The target was the nickel-responsive regulator.

Target sequence: MQRLTISLDDRLAAELDELMRLRGYSSRSEAFRDMLRRDLGQQAAAADPEAPFIAVLSYVYDHHERQLATRLTELQHDHHELTVSTMHAHLSHDECVETAILRGPLGVLTDFAQSVIAQTGVRHGSINLVPLDAPAARDAKKITVHAAMTAEHGRAGDREQGHRHPHKHAHKHA

Starting nanobody binder, numbered sequentially along the chain: QVQLVESGGGLVQAEGSLRLSCLVSGDVSKAYILGWYRQAPGKQREFVARINHHDTTKYADSVRGRFTISKDNSKKTLYLQMGSLQPEDTAVYYCRLLTAREYWGQGTQVTVSS

Predicted structure:
């Protein structure tokens, strides 16, 4: 285990402590490791548009907006093979939340998600990306040391130091 | 269903050029990645070039500057313009479509003679 010392200005340190309290982290180290794992997972994914992912897409819309409902239906139909499952819930008389669990290549998933979120009348759109780790598991293991060094020198464009992400064809995980 | 049919392969002299085509038929997702791969005898299939639906491209280092990938959406056709061909470019070239699923064509032979 490596030890890391980080200096934060007083305002940022107070914001971290508030975040820890709201989210229930028991230590700054736990919070930092969790935030770092999420960021590194997203960075690794952004490097390879063919990498297999799960995406959880959520958004809110008014189901009485006929043109919007039609456009959303057409988008989902045009990309139906990505869908693992969907959940639809009523928040009020007028508003629905939809959540879709999607599977596919990162570039395809993010493009579909953006096309949904960009629809006029769609609100609170978000996507959570979870890499599927068929033969690329080693990418997550290599990142830890470089992130520690970058934190000590302040932030510069350190993503070039990122570990090589194997570009694997989706057919290998079938 | 989706089908990919390659054409345009053949025998060509070193330093020559060739254009491969891949006709994509069927109901295809609006978001996709199309690509060319090749396999020389006794070797693993390797990446050559790819293009997504927004025309963003990537090339293998071994072909950068010599090959150009493009597509024509109205004809549903993917192209690979190959220039400055060398004997090491000899392979079966495959068209690949990646959506939620992966689709391959049957391949087309390219042979570059010295």

All structures and binding outcomes here were computed, and none was checked by experiment.

## Mutant 1: R50Y+R96S

R50Y+R96S appeared, by prediction, to impair binding. In the starting binder, Arg50 in CDR2 lay against the target's Pro49, and Arg96 in CDR3 formed a salt bridge with the target's Glu50. The mutant could not be placed reliably. Removing two positive charges beside an acidic loop was a plausible cause, though neither mutation could be blamed individually.

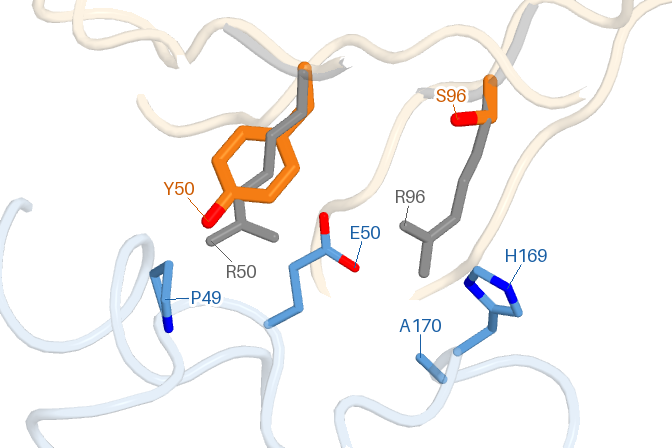
R50Y+R96S overlaid on the earlier pose near target Pro49 and Glu50, with old side chains gray, new ones orange and target residues blue. In every panel, a dashed line is a polar contact in that particular model; a bond that most other predictions lack is treated as absent in the text.

## Mutant 2: E102S

E102S weakened predicted binding. The binder's Glu102, in CDR3, had made no consistent contact with the target, yet with serine there the model found no convincing arrangement of the complex. The contacts did not explain this result.

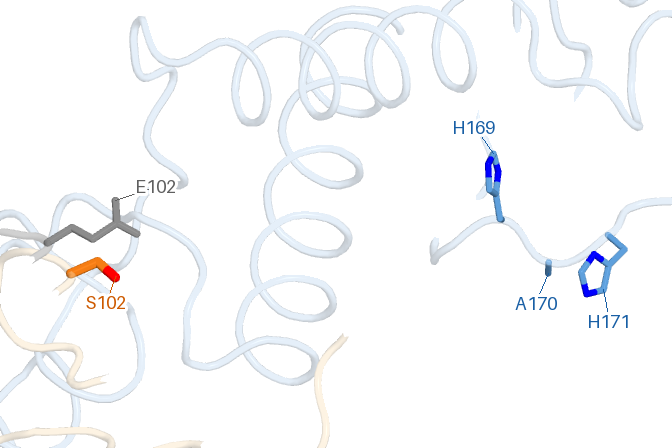
E102S with target His169, Ala170 and His171.

## Mutant 3: L98Y

Predicted binding by the L98Y variant trailed that of the running best, still the starting design. Leu98 in CDR3 had rested against the target's Glu50 and Pro105, whereas the tyrosine mutant had no dependable binding position. A large, rigid ring may have fitted this spot less well than leucine.

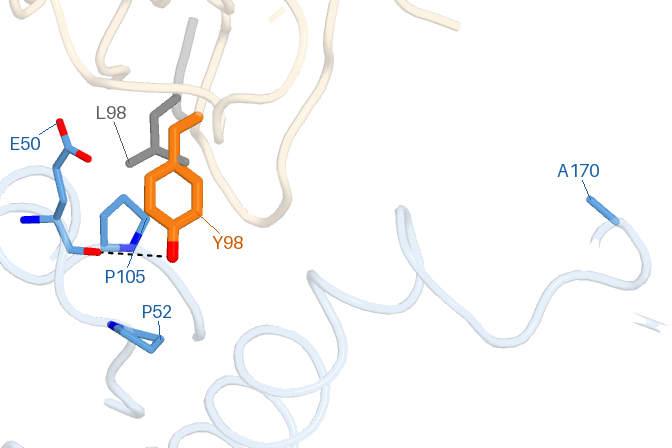
L98Y with target Glu50, Pro52, Pro105 and Ala170.

## Mutant 4: K30S+H54N

Modelled binding after K30S+H54N was stronger. In CDR1, Lys30 had leaned on the target's Asp78, while Ser30 hydrogen-bonded to the target's His79 through both backbone and side chain. In CDR2, His54 had hydrogen-bonded to the target's Asp111, which Asn54 only grazed.

The binder also shifted, adding contacts from its Ser29, Ala31 and Ile33 to the target's His79, Phe112 and Val108, respectively. A short polar residue at position 30 may have let CDR1 settle closer, but the mutations were not tested separately. Both were carried into the new running best.

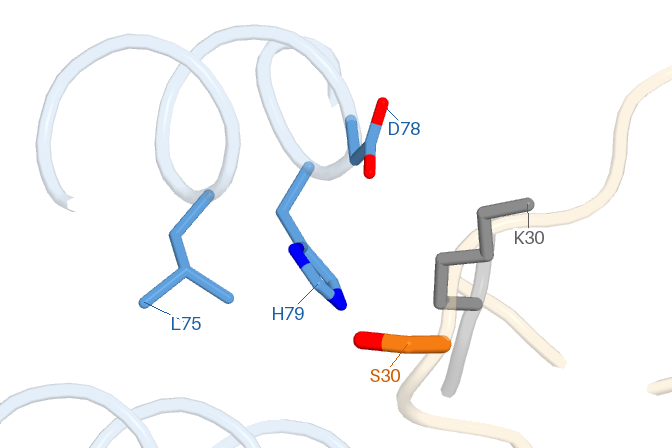
K30S with target Leu75, Asp78 and His79.

## Mutant 5: S29P

In silico, S29P raised affinity for the target. Ser29 in CDR1 had touched the target's Asp78 and His79, and Pro29 kept only the His79 contact. Since no contact was added, the benefit may have come from proline restricting the backbone and holding the loop in a useful shape. This mutant became the running best.

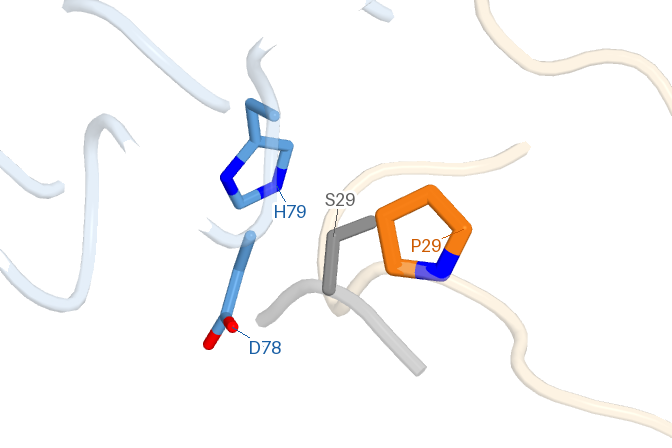
S29P with target Asp78 and His79.

## Mutant 6: Y32I+L98I

What Y32I+L98I did, basically, was reduce predicted binding sharply. The binder's Tyr32, in CDR1, had only brushed the target's Val108, while Leu98 sat against the target's Glu50 and Pro105. The double mutant gave no trustworthy complex. Isoleucine branches right next to the backbone, which could have disturbed either loop, and either mutation might have been responsible.

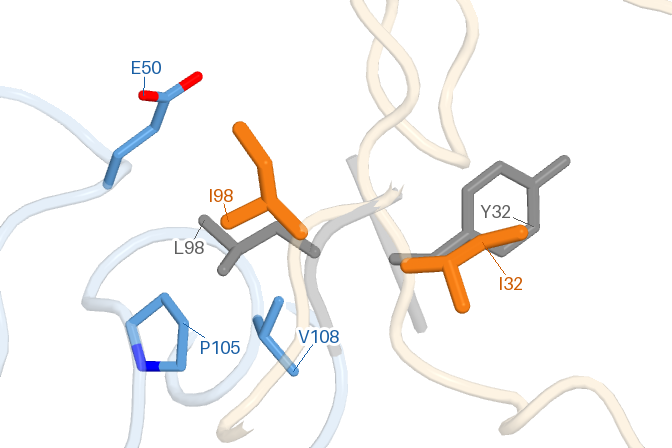
Y32I+L98I overlaid on the earlier pose, with target Glu50, Pro105 and Val108.

## Mutant 7: H53R

H53R appeared to have little effect on computed binding. His53 in CDR2 had both touched and hydrogen-bonded to the target's Asp111. Arg53 stayed in contact as the binder shifted, but it lost the hydrogen bond and formed no salt bridge despite the opposite charges. That hydrogen bond thus seemed dispensable. The running best kept histidine.

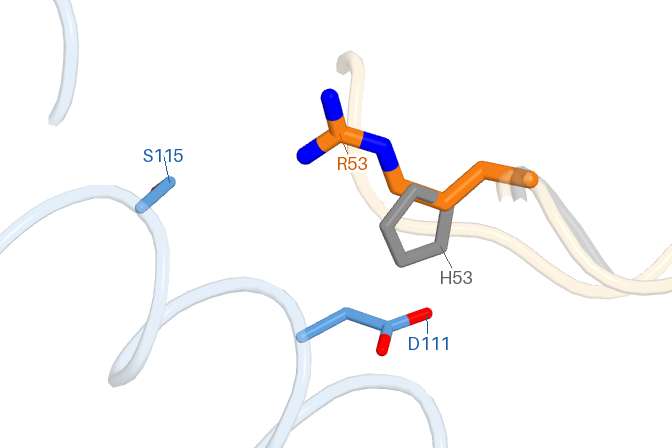
H53R with target Asp111 and Ser115, the old binder overlaid on the new pose.

## Mutant 8: P29G

P29G weakened binding in the model. The binder's Pro29 had sat against the target's His79, while Gly29 hardly reached either Asp78 or His79. The binder moved, and its framework Tyr37 lost a hydrogen bond to the target's Glu50. Glycine has no side chain and frees the backbone, so this fitted the idea that proline steadied CDR1.

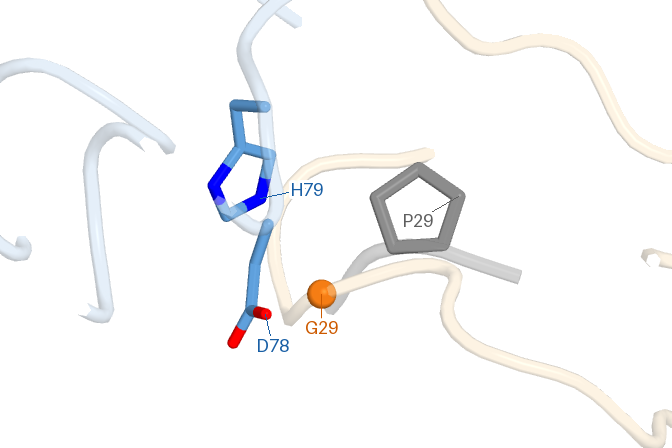
P29G with target Asp78 and His79.

## Mutant 9: A100M

Computed binding by the A100M variant fell far behind that of the running best. Ala100 in CDR3 had tucked its methyl group against the target's helical residues Glu81 and Leu82. With methionine, the binder could not be positioned with any confidence, suggesting too little room for a long side chain.

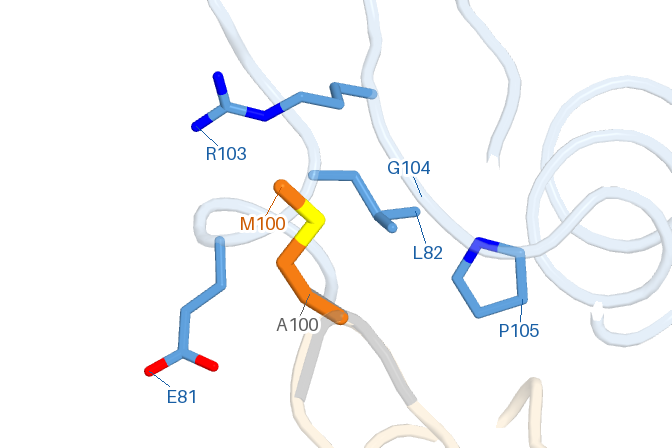
A100M overlaid on the earlier pose, with target Glu81, Leu82 and Pro105.

## Mutant 10: Y103N

Predicted binding after Y103N was about the same. Tyr103 in CDR3 had skimmed the target's Glu81, and Asn103 made no lasting contact. The binder shifted and its Arg101 also came away from Glu81, so these peripheral contacts apparently contributed little. The mutation was not carried forward.

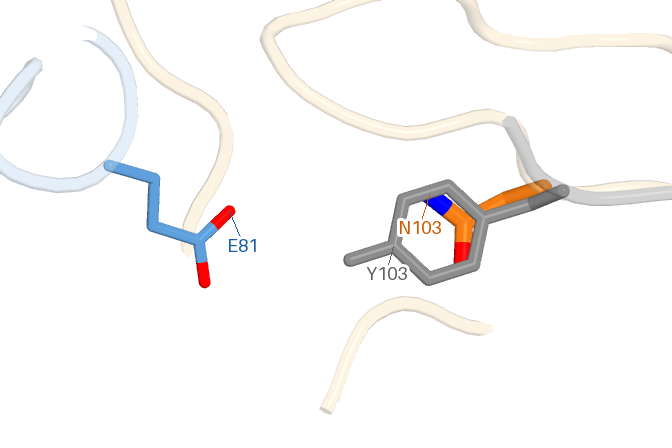
Y103N with target Glu81.

## Mutant 11: I33L

In silico, I33L left affinity roughly unchanged. Ile33 in CDR1 had rested on the target's Pro49, and Leu33 touched both Pro49 and Glu50, although the binder adopted a different orientation. Either of these equally sized hydrophobic residues seemed able to cover the proline ring. Ile33 stayed in the running best.

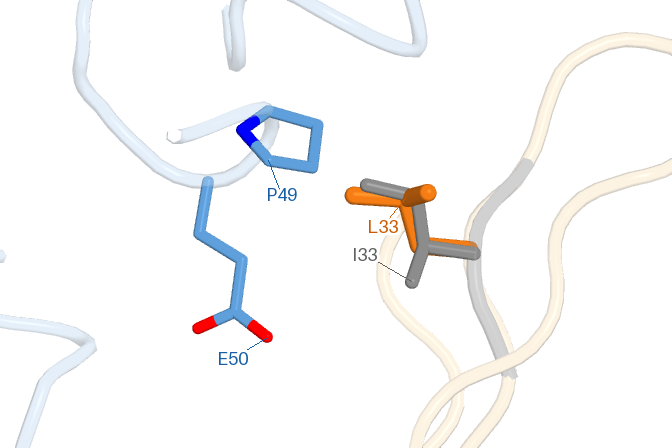
I33L with target Pro49 and Glu50, the old binder overlaid on the new pose.

## Mutant 12: A31I

What A31I did, basically, was boost predicted binding. Ala31 in CDR1 had made a backbone hydrogen bond to the target's His79 and touched Asp111 and Phe112. Ile31 gave up that bond but fitted against His79, Val108, Asp111 and Phe112 together, and the binder's Ser30 gained a hydrogen bond to the target's Asp78. The larger side chain probably filled a partly hydrophobic space that alanine had left open. This mutant became the running best.

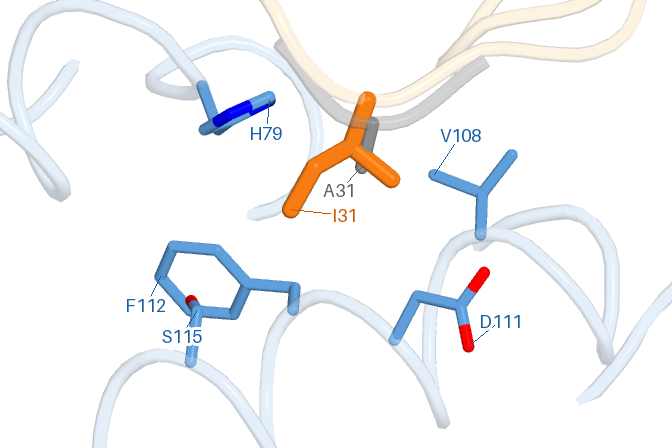
A31I with target His79, Val108, Asp111, Phe112 and Ser115.

## Mutant 13: R96P

R96P appeared to impair modelled binding severely. The binder's Arg96 had paired with the target's Glu50, whereas Pro96 had no stable partner. As the binder shifted, its Ile31 left the target's Val108 and its Ile33 left Pro49. New contacts from binder Ile33 to target Gly107 and from binder Asn52 to target Asp111 did not compensate. The salt bridge was probably an anchor, though proline may also have distorted the base of CDR3.

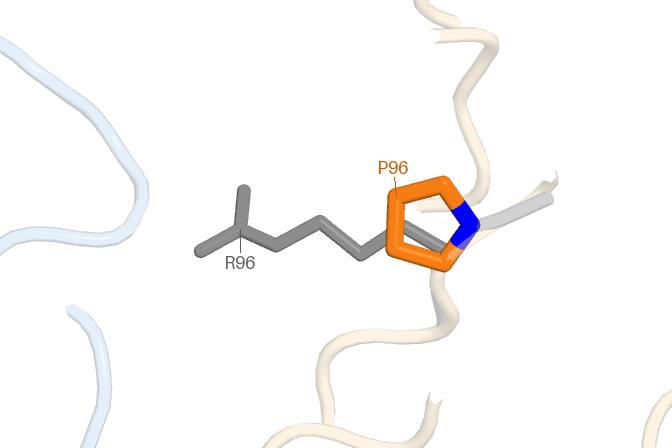
R96P, with the old binder overlaid on the new pose and no target residue close enough to draw.

## Mutant 14: P29L+Y103V

P29L+Y103V greatly weakened predicted binding. The binder's Pro29 had contacted the target's His79, and its Tyr103 had only just reached the target's Glu81. No credible complex emerged for the mutant. Since position 103 had tolerated asparagine, losing the proline was a reasonable suspect, but valine could have caused trouble of its own.

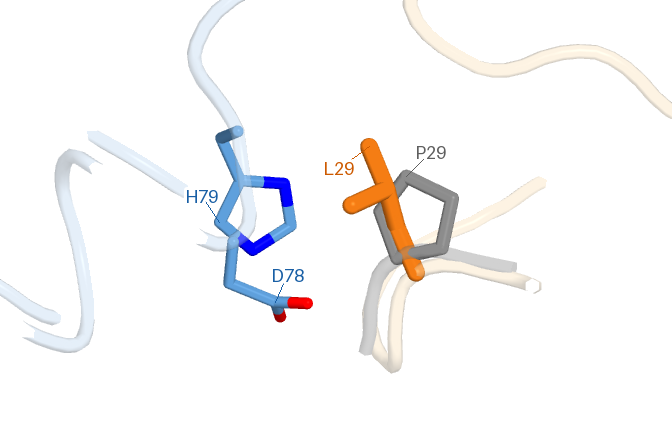
P29L overlaid on the earlier pose, with target Asp78 and His79.

## Mutant 15: S30I+I33V

Modelled binding by the S30I+I33V variant lagged far behind that of the running best. The binder's Ser30 had hydrogen-bonded to the target's Asp78 and His79. Ile30 lay against Asp78 and kept the backbone bond to it, but had no hydroxyl for the side-chain bonds.

The shorter Val33 lost the contacts that Ile33 had made with the target's Pro49 and Val108, and the binder's Arg50 also left Pro49 as the complex shifted. Both the polar and the hydrophobic losses could have mattered.

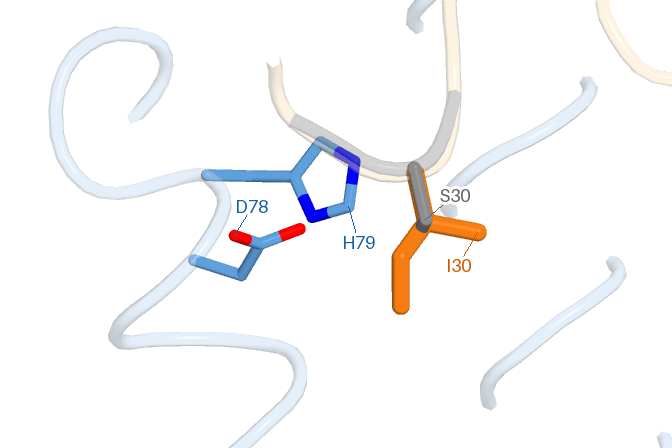
S30I with target Asp78 and His79, the old binder overlaid on the new pose.

## Mutant 16: A100V

Computed binding after A100V was much weaker. Like alanine, the binder's Val100 touched the target's Glu81 and Leu82. Elsewhere, binder Ile33 lost target Val108, while binder Asn52 gained a hydrogen bond to target Asp111. These modest changes did not readily explain so large a drop, but together with A100M the result suggested a site with little tolerance for extra bulk.

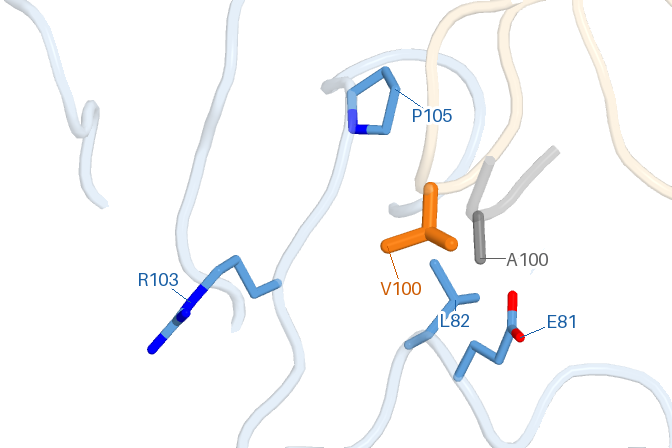
A100V with target Glu81, Leu82, Arg103 and Pro105.

## Mutant 17: Y32F+R96Y

In silico, Y32F+R96Y lowered affinity steeply, and no reliable complex was found. Phe32 removed only a hydroxyl from a binder residue that had scarcely met the target's Val108. Tyr96 removed the charge that had paired with the target's Glu50. That seemed the likelier cause, since every mutant lacking Arg96 fared worse, though this pair did not isolate it.

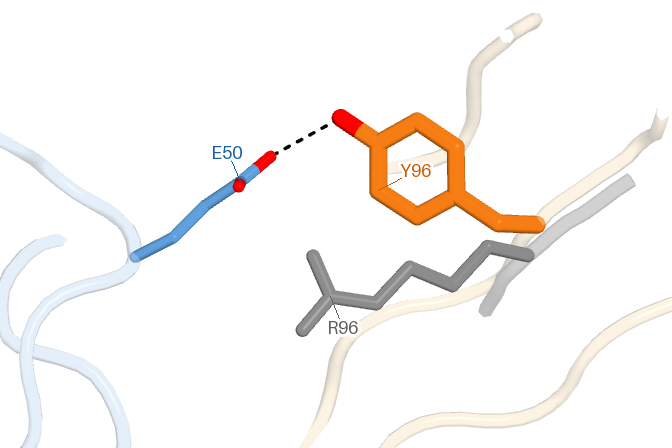
R96Y with target Glu50.

## What the predictions favored

The best design overall was mutant 12, carrying S29P+K30S+A31I+H54N. Its predicted binding was far better than that of the starting design, although confidence in the modelled interface was only moderate.

Final sequence: QVQLVESGGGLVQAEGSLRLSCLVSGDVPSIYILGWYRQAPGKQREFVARINHNDTTKYADSVRGRFTISKDNSKKTLYLQMGSLQPEDTAVYYCRLLTAREYWGQGTQVTVSS

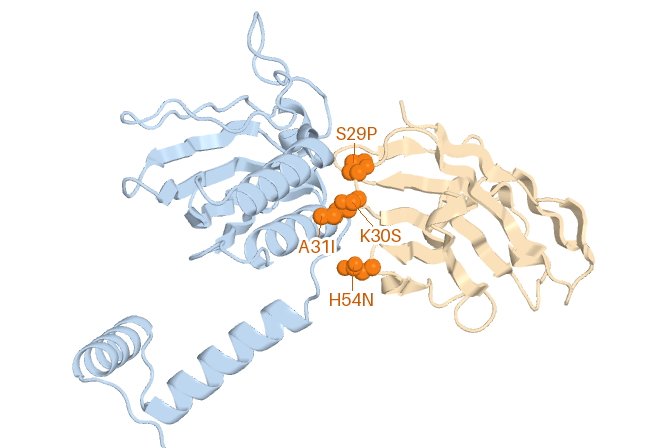
The whole final complex, with the target pale blue, the binder pale orange and side chains that differ from the start shown as orange spheres.

Against the target's helices, the predictions favored a CDR1 with rigid proline at position 29 beside His79, small polar serine at 30 to hydrogen-bond with Asp78 and His79, and hydrophobic isoleucine at 31 to fill the space by Val108 and Phe112. In CDR3, they favored keeping position 100 as small as alanine against the target's Glu81 and Leu82.

At the target's Pro49 and Glu50, they favored positive charge alongside hydrophobic cover. In the final model, the binder's Arg96 and Arg50 both formed salt bridges with Glu50, and its Tyr37 added a hydrogen bond. Isoleucine or leucine at binder position 33 covered Pro49, while leucine at 98 bridged the target's Glu50 and Pro105.

Binder positions 53 and 103 each tolerated a substitution. The predictions argued against replacing Arg96, enlarging Ala100, putting tyrosine at 98 or glycine at 29, and swapping Glu102 for serine, even though that residue had no consistent target contact.